Client: The target is human RING finger and SPRY domain-containing protein 1 (RSPRY1).

Target sequence: LFLKEGRQLTYEKVNLSSIRAMLNSNDVSEYLKISPHGLEARCDASSFESVRCTFCVDAGVWYYEVTVVTSGVMQIGWATRDSKFLNHEGYGIGDDEYSCAYDGCRQLIWYNARSKPHIHPCWKEGDTVGFLLDLNEKQMIFFLNGNQLPPEKQVFSSTVSGFFAAASFMSYQQCEFNFGAKPF

Starting antibody Fv: VH: QVQLQESGPGLVKPSQTLSLTCSFSGFSLSTEGVYVGWIRQPSGKGLEWLAHIDWDDFTYYNPSLKSRLTISKDTSKNQVSLKITSVTAADTAVYFCARSPYWGYWFDSWGQGTLVTVSS VL: DIQMTQSTSSLSASVGDRVTITCRASQSIHSYLNWYQQKPGKAVKLLIYIASRLESGVPSRFSGSGSGTDYTLTISSLQQEDFATYFCQQSYRDPYTFGQGTKLEIK

The predicted pose of the binder on its target:
């Protein structure tokens, strides 16, 4: 799926029939609760918990969305297999050189444990956050309710391995993923 | 009061290296989010972004010129330097340094510029 | 590279006129657009950042608007000190490119 704004709409749906696209209960930190459908996650502890999805992408252009259920601190984006969940140290997705994340609570983009501000307002319950990975142009693009930020490129300088959708949740935070089962 | 001032050689011969220094006051390049960058303007033409360096020593270069550019800083002297190798007449321009207070998204303070002419 | 085009290179106007200067990007830049003023012998001055935000100390007669690929700078009542060259600049994607400028001249 490509966005209409900023370029001509051209895309082909990728066939995921052999892989159920969801959060991976086998690739998750200890205190993250994942719904039976695998599309919703919540941290049920006073902690910072992380997860990757079930599929790894290494070519093409990919897009998923998240619905904000709670408006607190979450770091949501993309990570390779080499990104480690160092959750006891307060490190999540975006806090190493193998991951990049959007934080709509603090209005930050995270890469390699460095942050920079973005111009989106703080996210609110019910907001839709978009996550585009362009492996042809080697860029990541984040959206809040369809409003696009500048592309992020730094994560591609560290590795060429494939990416998973990934997220980290501060205490009691929750969101719902849409990997394409619902229309964007 | 934020002030920036460029200094450079005025005249440089083709194939030599152009060295520019930006001296500034009223802010610190150690402050998170602060960038200092270089923009040039050939006579009668538009502005061209060259490079910037951030508070944490990361450097950013115009991809078309990256192989010829080196930006560096000396935080203790409040200076940022730019070197351009293998200059040609196309490098003749007024060179400005400028500060971004906010991760390079805009430049709120500029120097007056210094003219550099590349000529035999 | 994102090309920034200011279709008018020179514009003549009188004091008191409402003036609009336009800037078009070759692709959407999502409001990551700044406006600068340049006068001979003076430092370049930031007027508007992020399409519509007025820089501190800039008179309220200056305003910016637009989205996507099309942006405008408006001077609501032109003053004598406003005769200058105006540049747009995108901060969306490197290289951070400028328009070629619009010179505003006295009629």
């Amino acid at each position: 799926l490509f966005l209409k704004e900023g370029r001509q709409l051209t895309y082909e749906k990728v066939n995921l029939s052999s892989i159920r696209a969801m959060l991976n209960s086998n690739d998750v930190s200890e205190y993250l609760k994942i719904s039976p459908h695998g599309l919703e996650a919540r941290c049920d502890a006073s902690s910072f918990e992380s997860v990757r999805c079930t599929f790894c992408v290494d070519a093409g252009v990919w897009y998923y969305e998240v619905t904000v259920v709670t408006s607190g601190v979450m770091q949501i984006g993309w990570a390779t297999r080499d990104s480690k969940f160092l959750n006891h140290e307060g490190y999540g997705i975006g806090d190493d050189e193998y991951s990049c994340a959007y934080d709509g609570c603090r209005q930050l983009i995270w890469y390699n444990a460095r942050s920079k501000p973005h111009i989106h307002p703080c996210w609110k319950e019910g907001d839709t956050v978009g996550f585009l990975l362009d492996l042809n142009e080697k860029q990541m693009i984040f959206f809040l309710n369809g409003n696009q930020l500048p592309p992020e490129k730094q994560v591609f300088s560290s590795t060429v391995s494939g990416f998973f959708a990934a997220a980290s949740f501060m205490s009691y935070q929750q969101c719902e993923f849409n990997f394409g089962a619902k229309p964007f | 009061q934020v002030q920036l001032q460029e200094s450079g050689p005025g005249l440089v011969k083709p194939s030599q290296t152009l060295s520019l220094t930006c001296s500034f006051s009223g802010f610190s390049l150690s402050t998170e989010g602060v960038y200092v960058g270089w923009i040039r303007q050939p006579s009668g033409k538009g502005l061209e972004w060259l490079a910037h360096i951030d508070w944490d020593d990361f450097t950013y270069y115009n991809p078309s010129l990256k192989s010829r550019l080196t930006i560096s800083k000396d935080t203790s002297k409040n200076q940022v330097s730019l070197k351009i190798t293998s200059v040609t007449a196309a490098d003749t321009a007024v060179y400005f340094c400028a500060r971004s207070p906010y991760w390079g998204y805009w430049f709120d303070s500029w120097g007056q510029g210094t003219l550099v002419t590349v000529s035999s | 590279d994102i090309q920034m085009t200011q279709s008018t290179s020179s514009l003549s106007a009188s004091v008191g006129d409402r003036v609009t200067i336009t800037c078009r990007a070759s692709q959407s830049i999502h409001s990551y657009l700044n406006w600068y003023q340049q006068k001979p012998g003076k430092a370049v001055k930031l007027l508007i950042y992020i399409a519509s935000r007025l820089e501190s100390g800039v008179p309220s007669r200056f305003s910016g608007s637009g989205s996507g690929t099309d942006y405008t700078l408006t001077i609501s009542s032109l003053q004598q000190e406003d005769f200058a060259t105006y540049f747009c600049q995108q901060s969306y994607r490197d290289p951070y490119t400028f328009g070629q400028g619009t010179k505003l001249e006295i009629k």

Consultant: All structures and binding effects here come from predictions of the complex, not from measurements.

Client: Round one is H:W103M, numbering each chain sequentially, with H: for heavy, L: for light and no prefix for the target. What happens?

Consultant: The starting design has no reliable placement, so the contacts of this CDR-H3 tryptophan are unknown. The substitution is computed to be unfavorable. Placement stays uncertain, leaving no contacts to explain why.

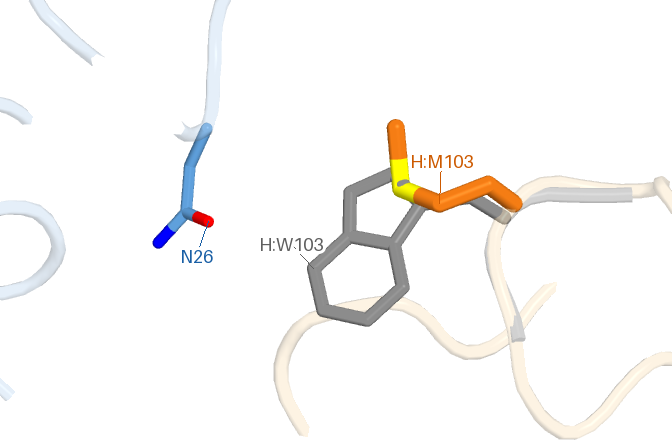
H:W103M near N26, with the old binder overlaid on the new pose, the old side chain gray, the new one orange and the target blue. In every panel, a dashed line is a polar contact in that particular model; the description keeps to bonds found in a majority of the models.

Client: And H:F58Q, in CDR-H2?

Consultant: The phenylalanine's partners are likewise unknown. Predicted affinity falls, again without a trustworthy pose to suggest a cause.

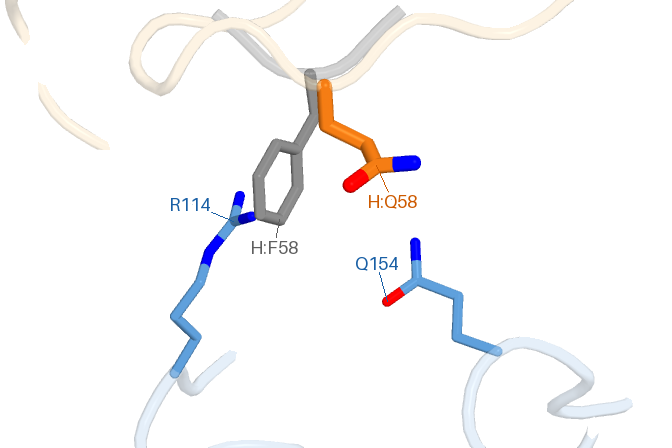
H:F58Q with R114 and Q154.

Client: What about H:F58Y?

Consultant: Starting from the same unplaced phenylalanine, the modelled interface improves, and this becomes the parent sequence. The tyrosine rests against R114. Since glutamine does not help, a ring with a polar tip may be what suits this spot.

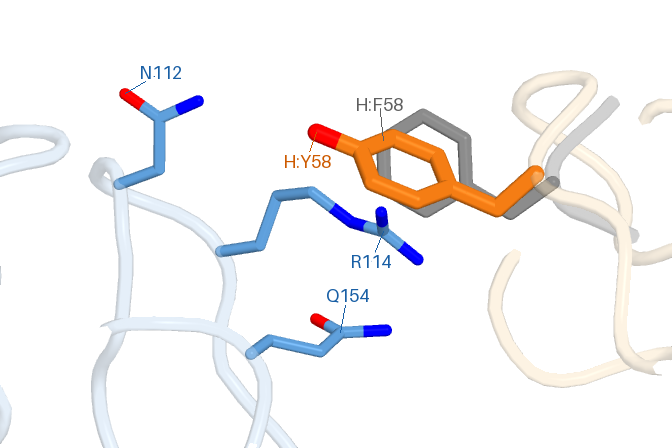
H:F58Y with N112, R114 and Q154.

Client: How does L:Y92T fare?

Consultant: This CDR-L3 tyrosine hydrogen-bonds to Q148 and lies along L149, P150 and P151 in a target loop. The modelled interaction gets much weaker. The antibody loses its defined placement, probably because threonine is too small to cover that surface.

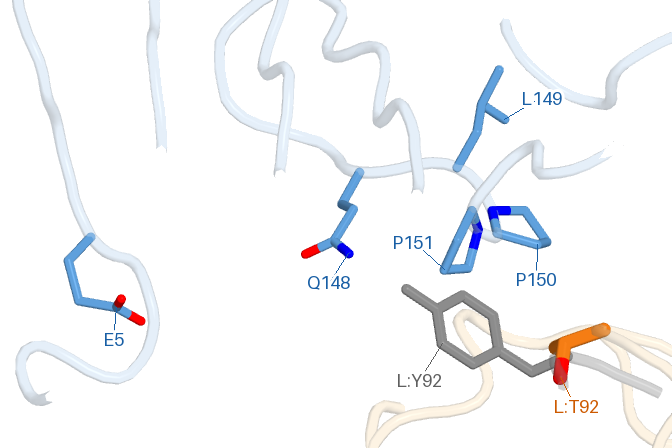
L:Y92T with E5 and Q148 through P151.

Client: And next door, L:R93T?

Consultant: The arginine hydrogen-bonds to Q139. Predicted affinity is about unchanged, so the parent sequence stays. Threonine touches P151 and hydrogen-bonds to K153, but the L:H30 bond to Q148 and the L:Y92 contact with L149 disappear, perhaps cancelling the gain.

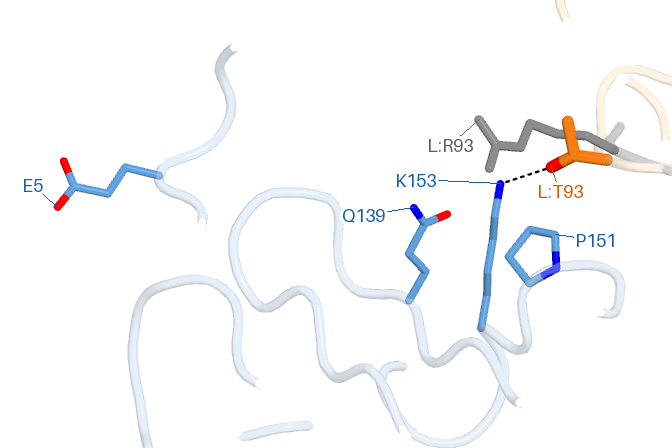
L:R93T with E5, Q139, P151 and K153.

Client: What does L:R93E do?

Consultant: It replaces the same arginine, Q139's partner, with the opposite charge. The modelled interface comes out roughly level, and arginine remains. Glutamate forms salt bridges with R7 and K153 and contacts P151. Losing the hydrogen bonds from H:Y60 to Q154 and L:H30 to Q148 may offset that.

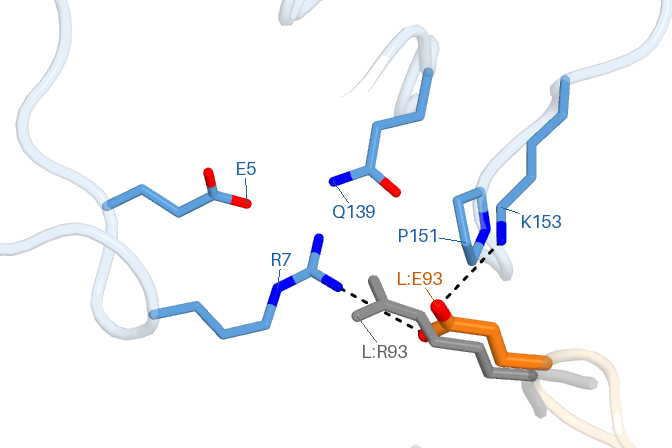
L:R93E with E5, R7, Q139, P151 and K153.

Client: What about H:W103M on the current parent sequence?

Consultant: Here the tryptophan hydrogen-bonds to the S115 backbone and lies against K116 and P117, on a target strand. The substitution is expected to hurt badly. No dependable pose remains, suggesting that flexible methionine cannot stand in for a broad ring.

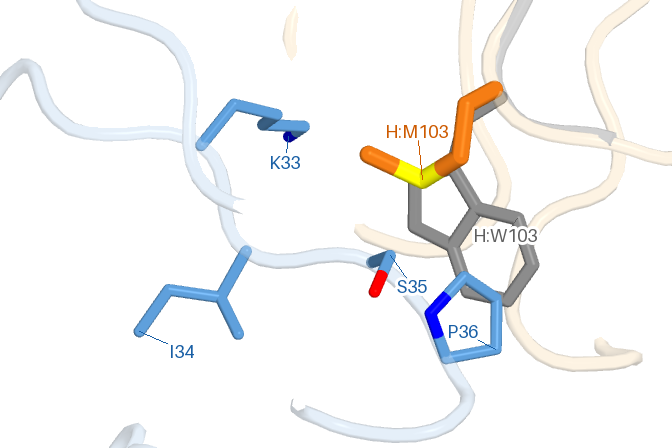
H:W103M with K33 through P36, the old binder overlaid on the new pose.

Client: And H:Y105R, also in CDR-H3?

Consultant: That tyrosine only grazes K116, P117 and P150. The modelled interface deteriorates sharply, and placement becomes uncertain. Such light contacts hardly explain it, though a positive charge near K116 could be unwelcome.

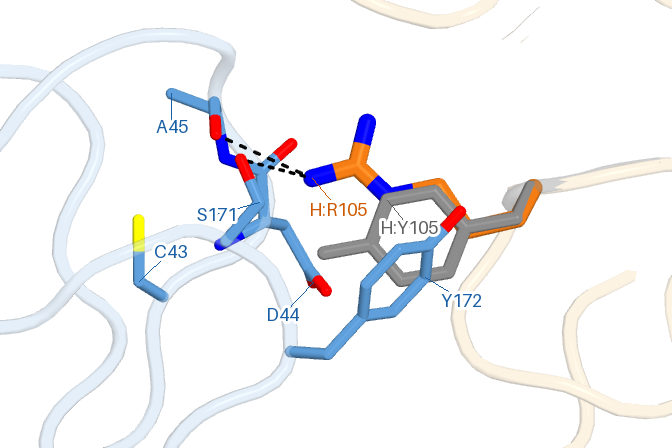
H:Y105R with C43 through A45, S171 and Y172, the old binder overlaid on the new pose.

Client: What happens with L:R93D?

Consultant: Once more the arginine bonded to Q139 is replaced. Predicted affinity rises greatly, giving a new parent sequence. Aspartate sits against P151 and forms a salt bridge with K153. Glutamate makes those contacts too, so charge alone seems insufficient. The shorter acid probably fits without disturbing other hydrogen bonds.

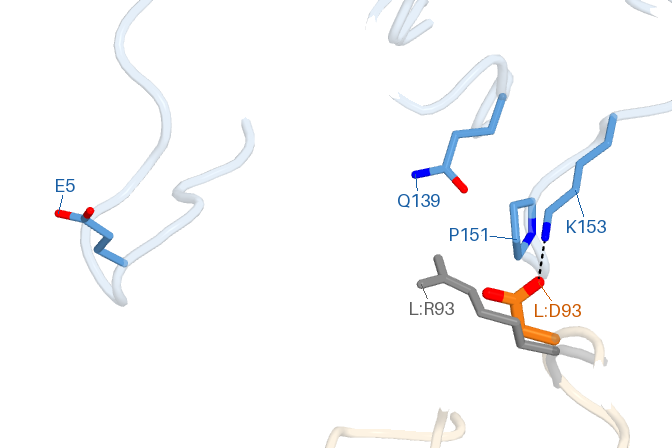
L:R93D with E5, Q139, P151 and K153.

Client: Round ten is L:H30Y + L:I50W. How does it compare?

Consultant: L:H30, in CDR-L1, leans on Q148, while L:I50, in CDR-L2, has no consistent partner. The modelled interaction gets stronger, and both substitutions join the parent sequence. L:Y30 touches and hydrogen-bonds to Q148, and L:W50 covers H118 and I119. Hydrogen bonds also appear from H:Y105 to the P117 backbone and from L:Y32 to the I119 backbone. Larger aromatics plausibly fill out the interface, but this round cannot divide the credit.

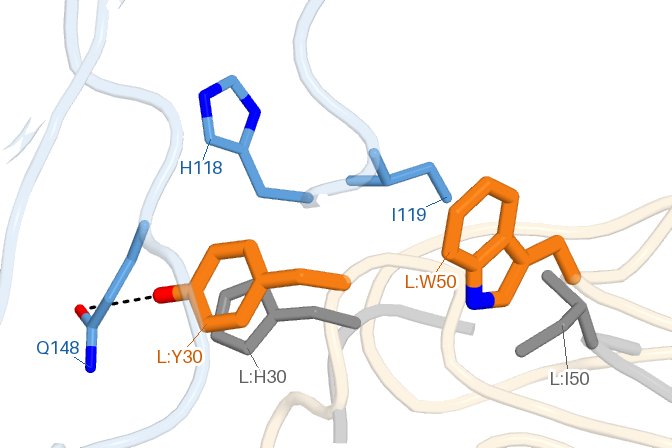
L:H30Y + L:I50W with H118, I119 and Q148.

Client: And H:D54W + L:Y30H?

Consultant: H:D54, in CDR-H2, forms a salt bridge with R114, and L:Y30 has its packing and hydrogen bond with Q148. The pair is computed to be highly unfavorable, with no reliable pose. Trading a charge pair for bulk is a plausible cause, although neither substitution is isolated.

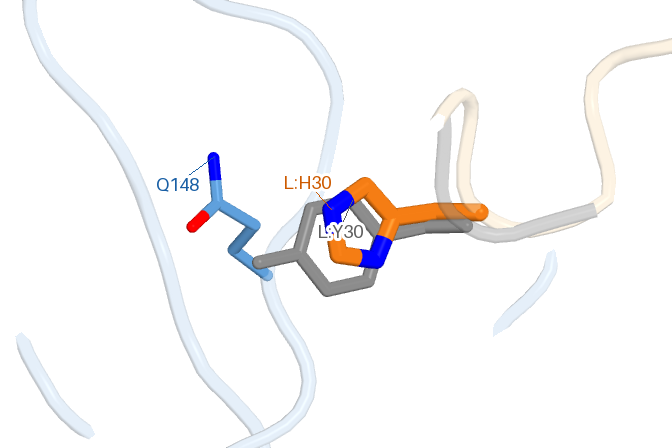
L:Y30H with Q148.

Client: How about H:W103Y?

Consultant: The tryptophan still bonds to the S115 backbone and covers K116 and P117. Predicted affinity holds about steady, so the parent sequence keeps tryptophan. Tyrosine preserves the packing without that bond. Given methionine's results, the aromatic surface seems to matter more than the hydrogen bond.

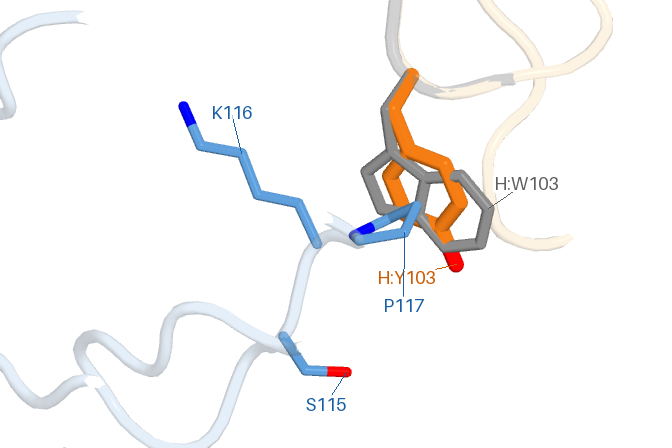
H:W103Y with S115, K116 and P117.

Client: What does H:Y105M do?

Consultant: This tyrosine now rests on P117 and hydrogen-bonds to its backbone. The substitution is expected to hurt. Methionine still touches P117, and H:Y60 gains packing against Q154, but that apparently does not make up for the missing ring and bond.

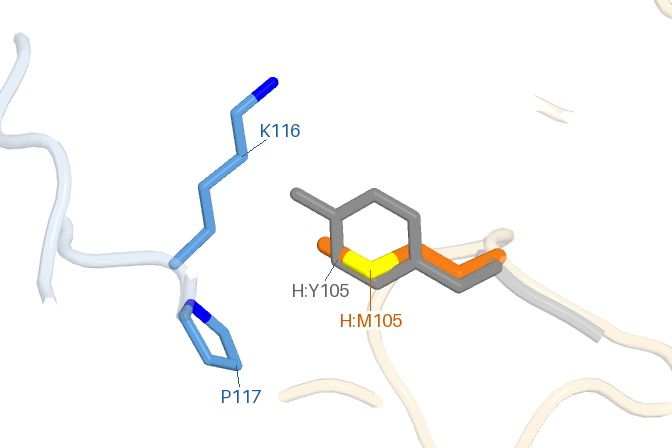
H:Y105M with K116 and P117.

Client: And L:W50F?

Consultant: The tryptophan spans H118 and I119. The modelled interface deteriorates. Phenylalanine reaches only I119, and H:Y105 and L:Y32 lose their bonds to the target backbone, suggesting that the larger ring also supports its neighbors.

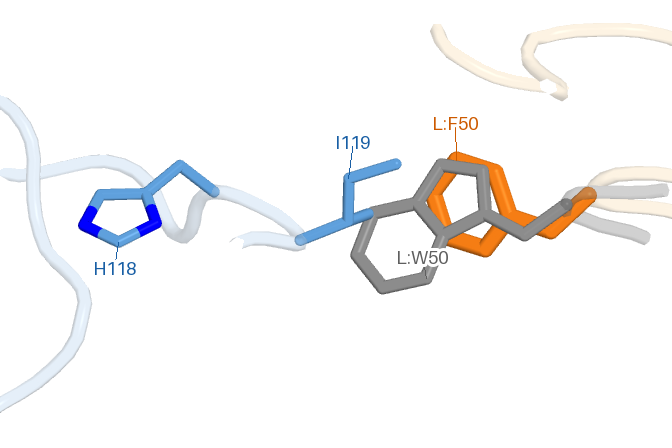
L:W50F with H118 and I119.

Client: Which design ranks best overall?

Consultant: The one carrying H:F58Y + L:H30Y + L:I50W + L:R93D. Its modelled interface is greatly improved over the start and is confidently placed.

Its sequence: VH: QVQLQESGPGLVKPSQTLSLTCSFSGFSLSTEGVYVGWIRQPSGKGLEWLAHIDWDDYTYYNPSLKSRLTISKDTSKNQVSLKITSVTAADTAVYFCARSPYWGYWFDSWGQGTLVTVSS VL: DIQMTQSTSSLSASVGDRVTITCRASQSIYSYLNWYQQKPGKAVKLLIYWASRLESGVPSRFSGSGSGTDYTLTISSLQQEDFATYFCQQSYDDPYTFGQGTKLEIK

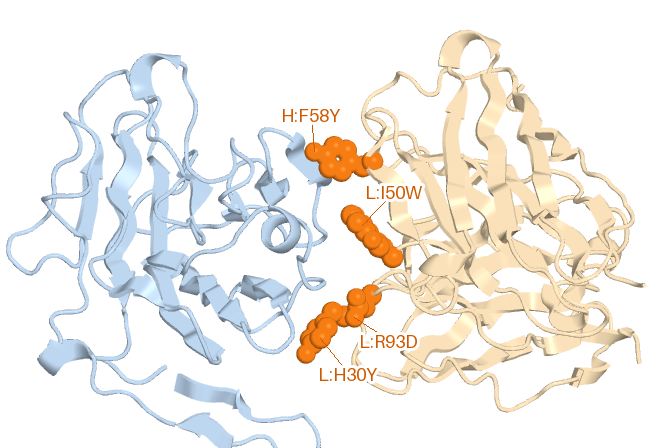
The whole final complex, with the target pale blue, the binder pale orange and side chains that differ from the start as orange spheres.

Client: So what does this target want from a binder?

Consultant: The predictions favor acids facing two basic residues, and aromatics across the strand and loops. R114 pairs with H:D54 and H:D56 and lies against H:W55 and H:Y58. H:Y58 also hydrogen-bonds to N112, and H:Y60 to Q154. K153 pairs with L:D94 and L:D93, the latter preferred over glutamate or threonine.

Around P117, they favor H:Y102, tryptophan or tyrosine at H:103, and tyrosine at H:105. H118 and I119 suit the large ring of L:W50, while L:Y30, L:Y32 and L:Y92 cover Q148 through P151.

They argue against shrinking L:Y92 or L:W50, glutamine at H:58, methionine at H:103 or H:105, arginine at H:105 and, less certainly, tryptophan at H:54. New contacts appear to add little predicted affinity when they cost existing hydrogen bonds.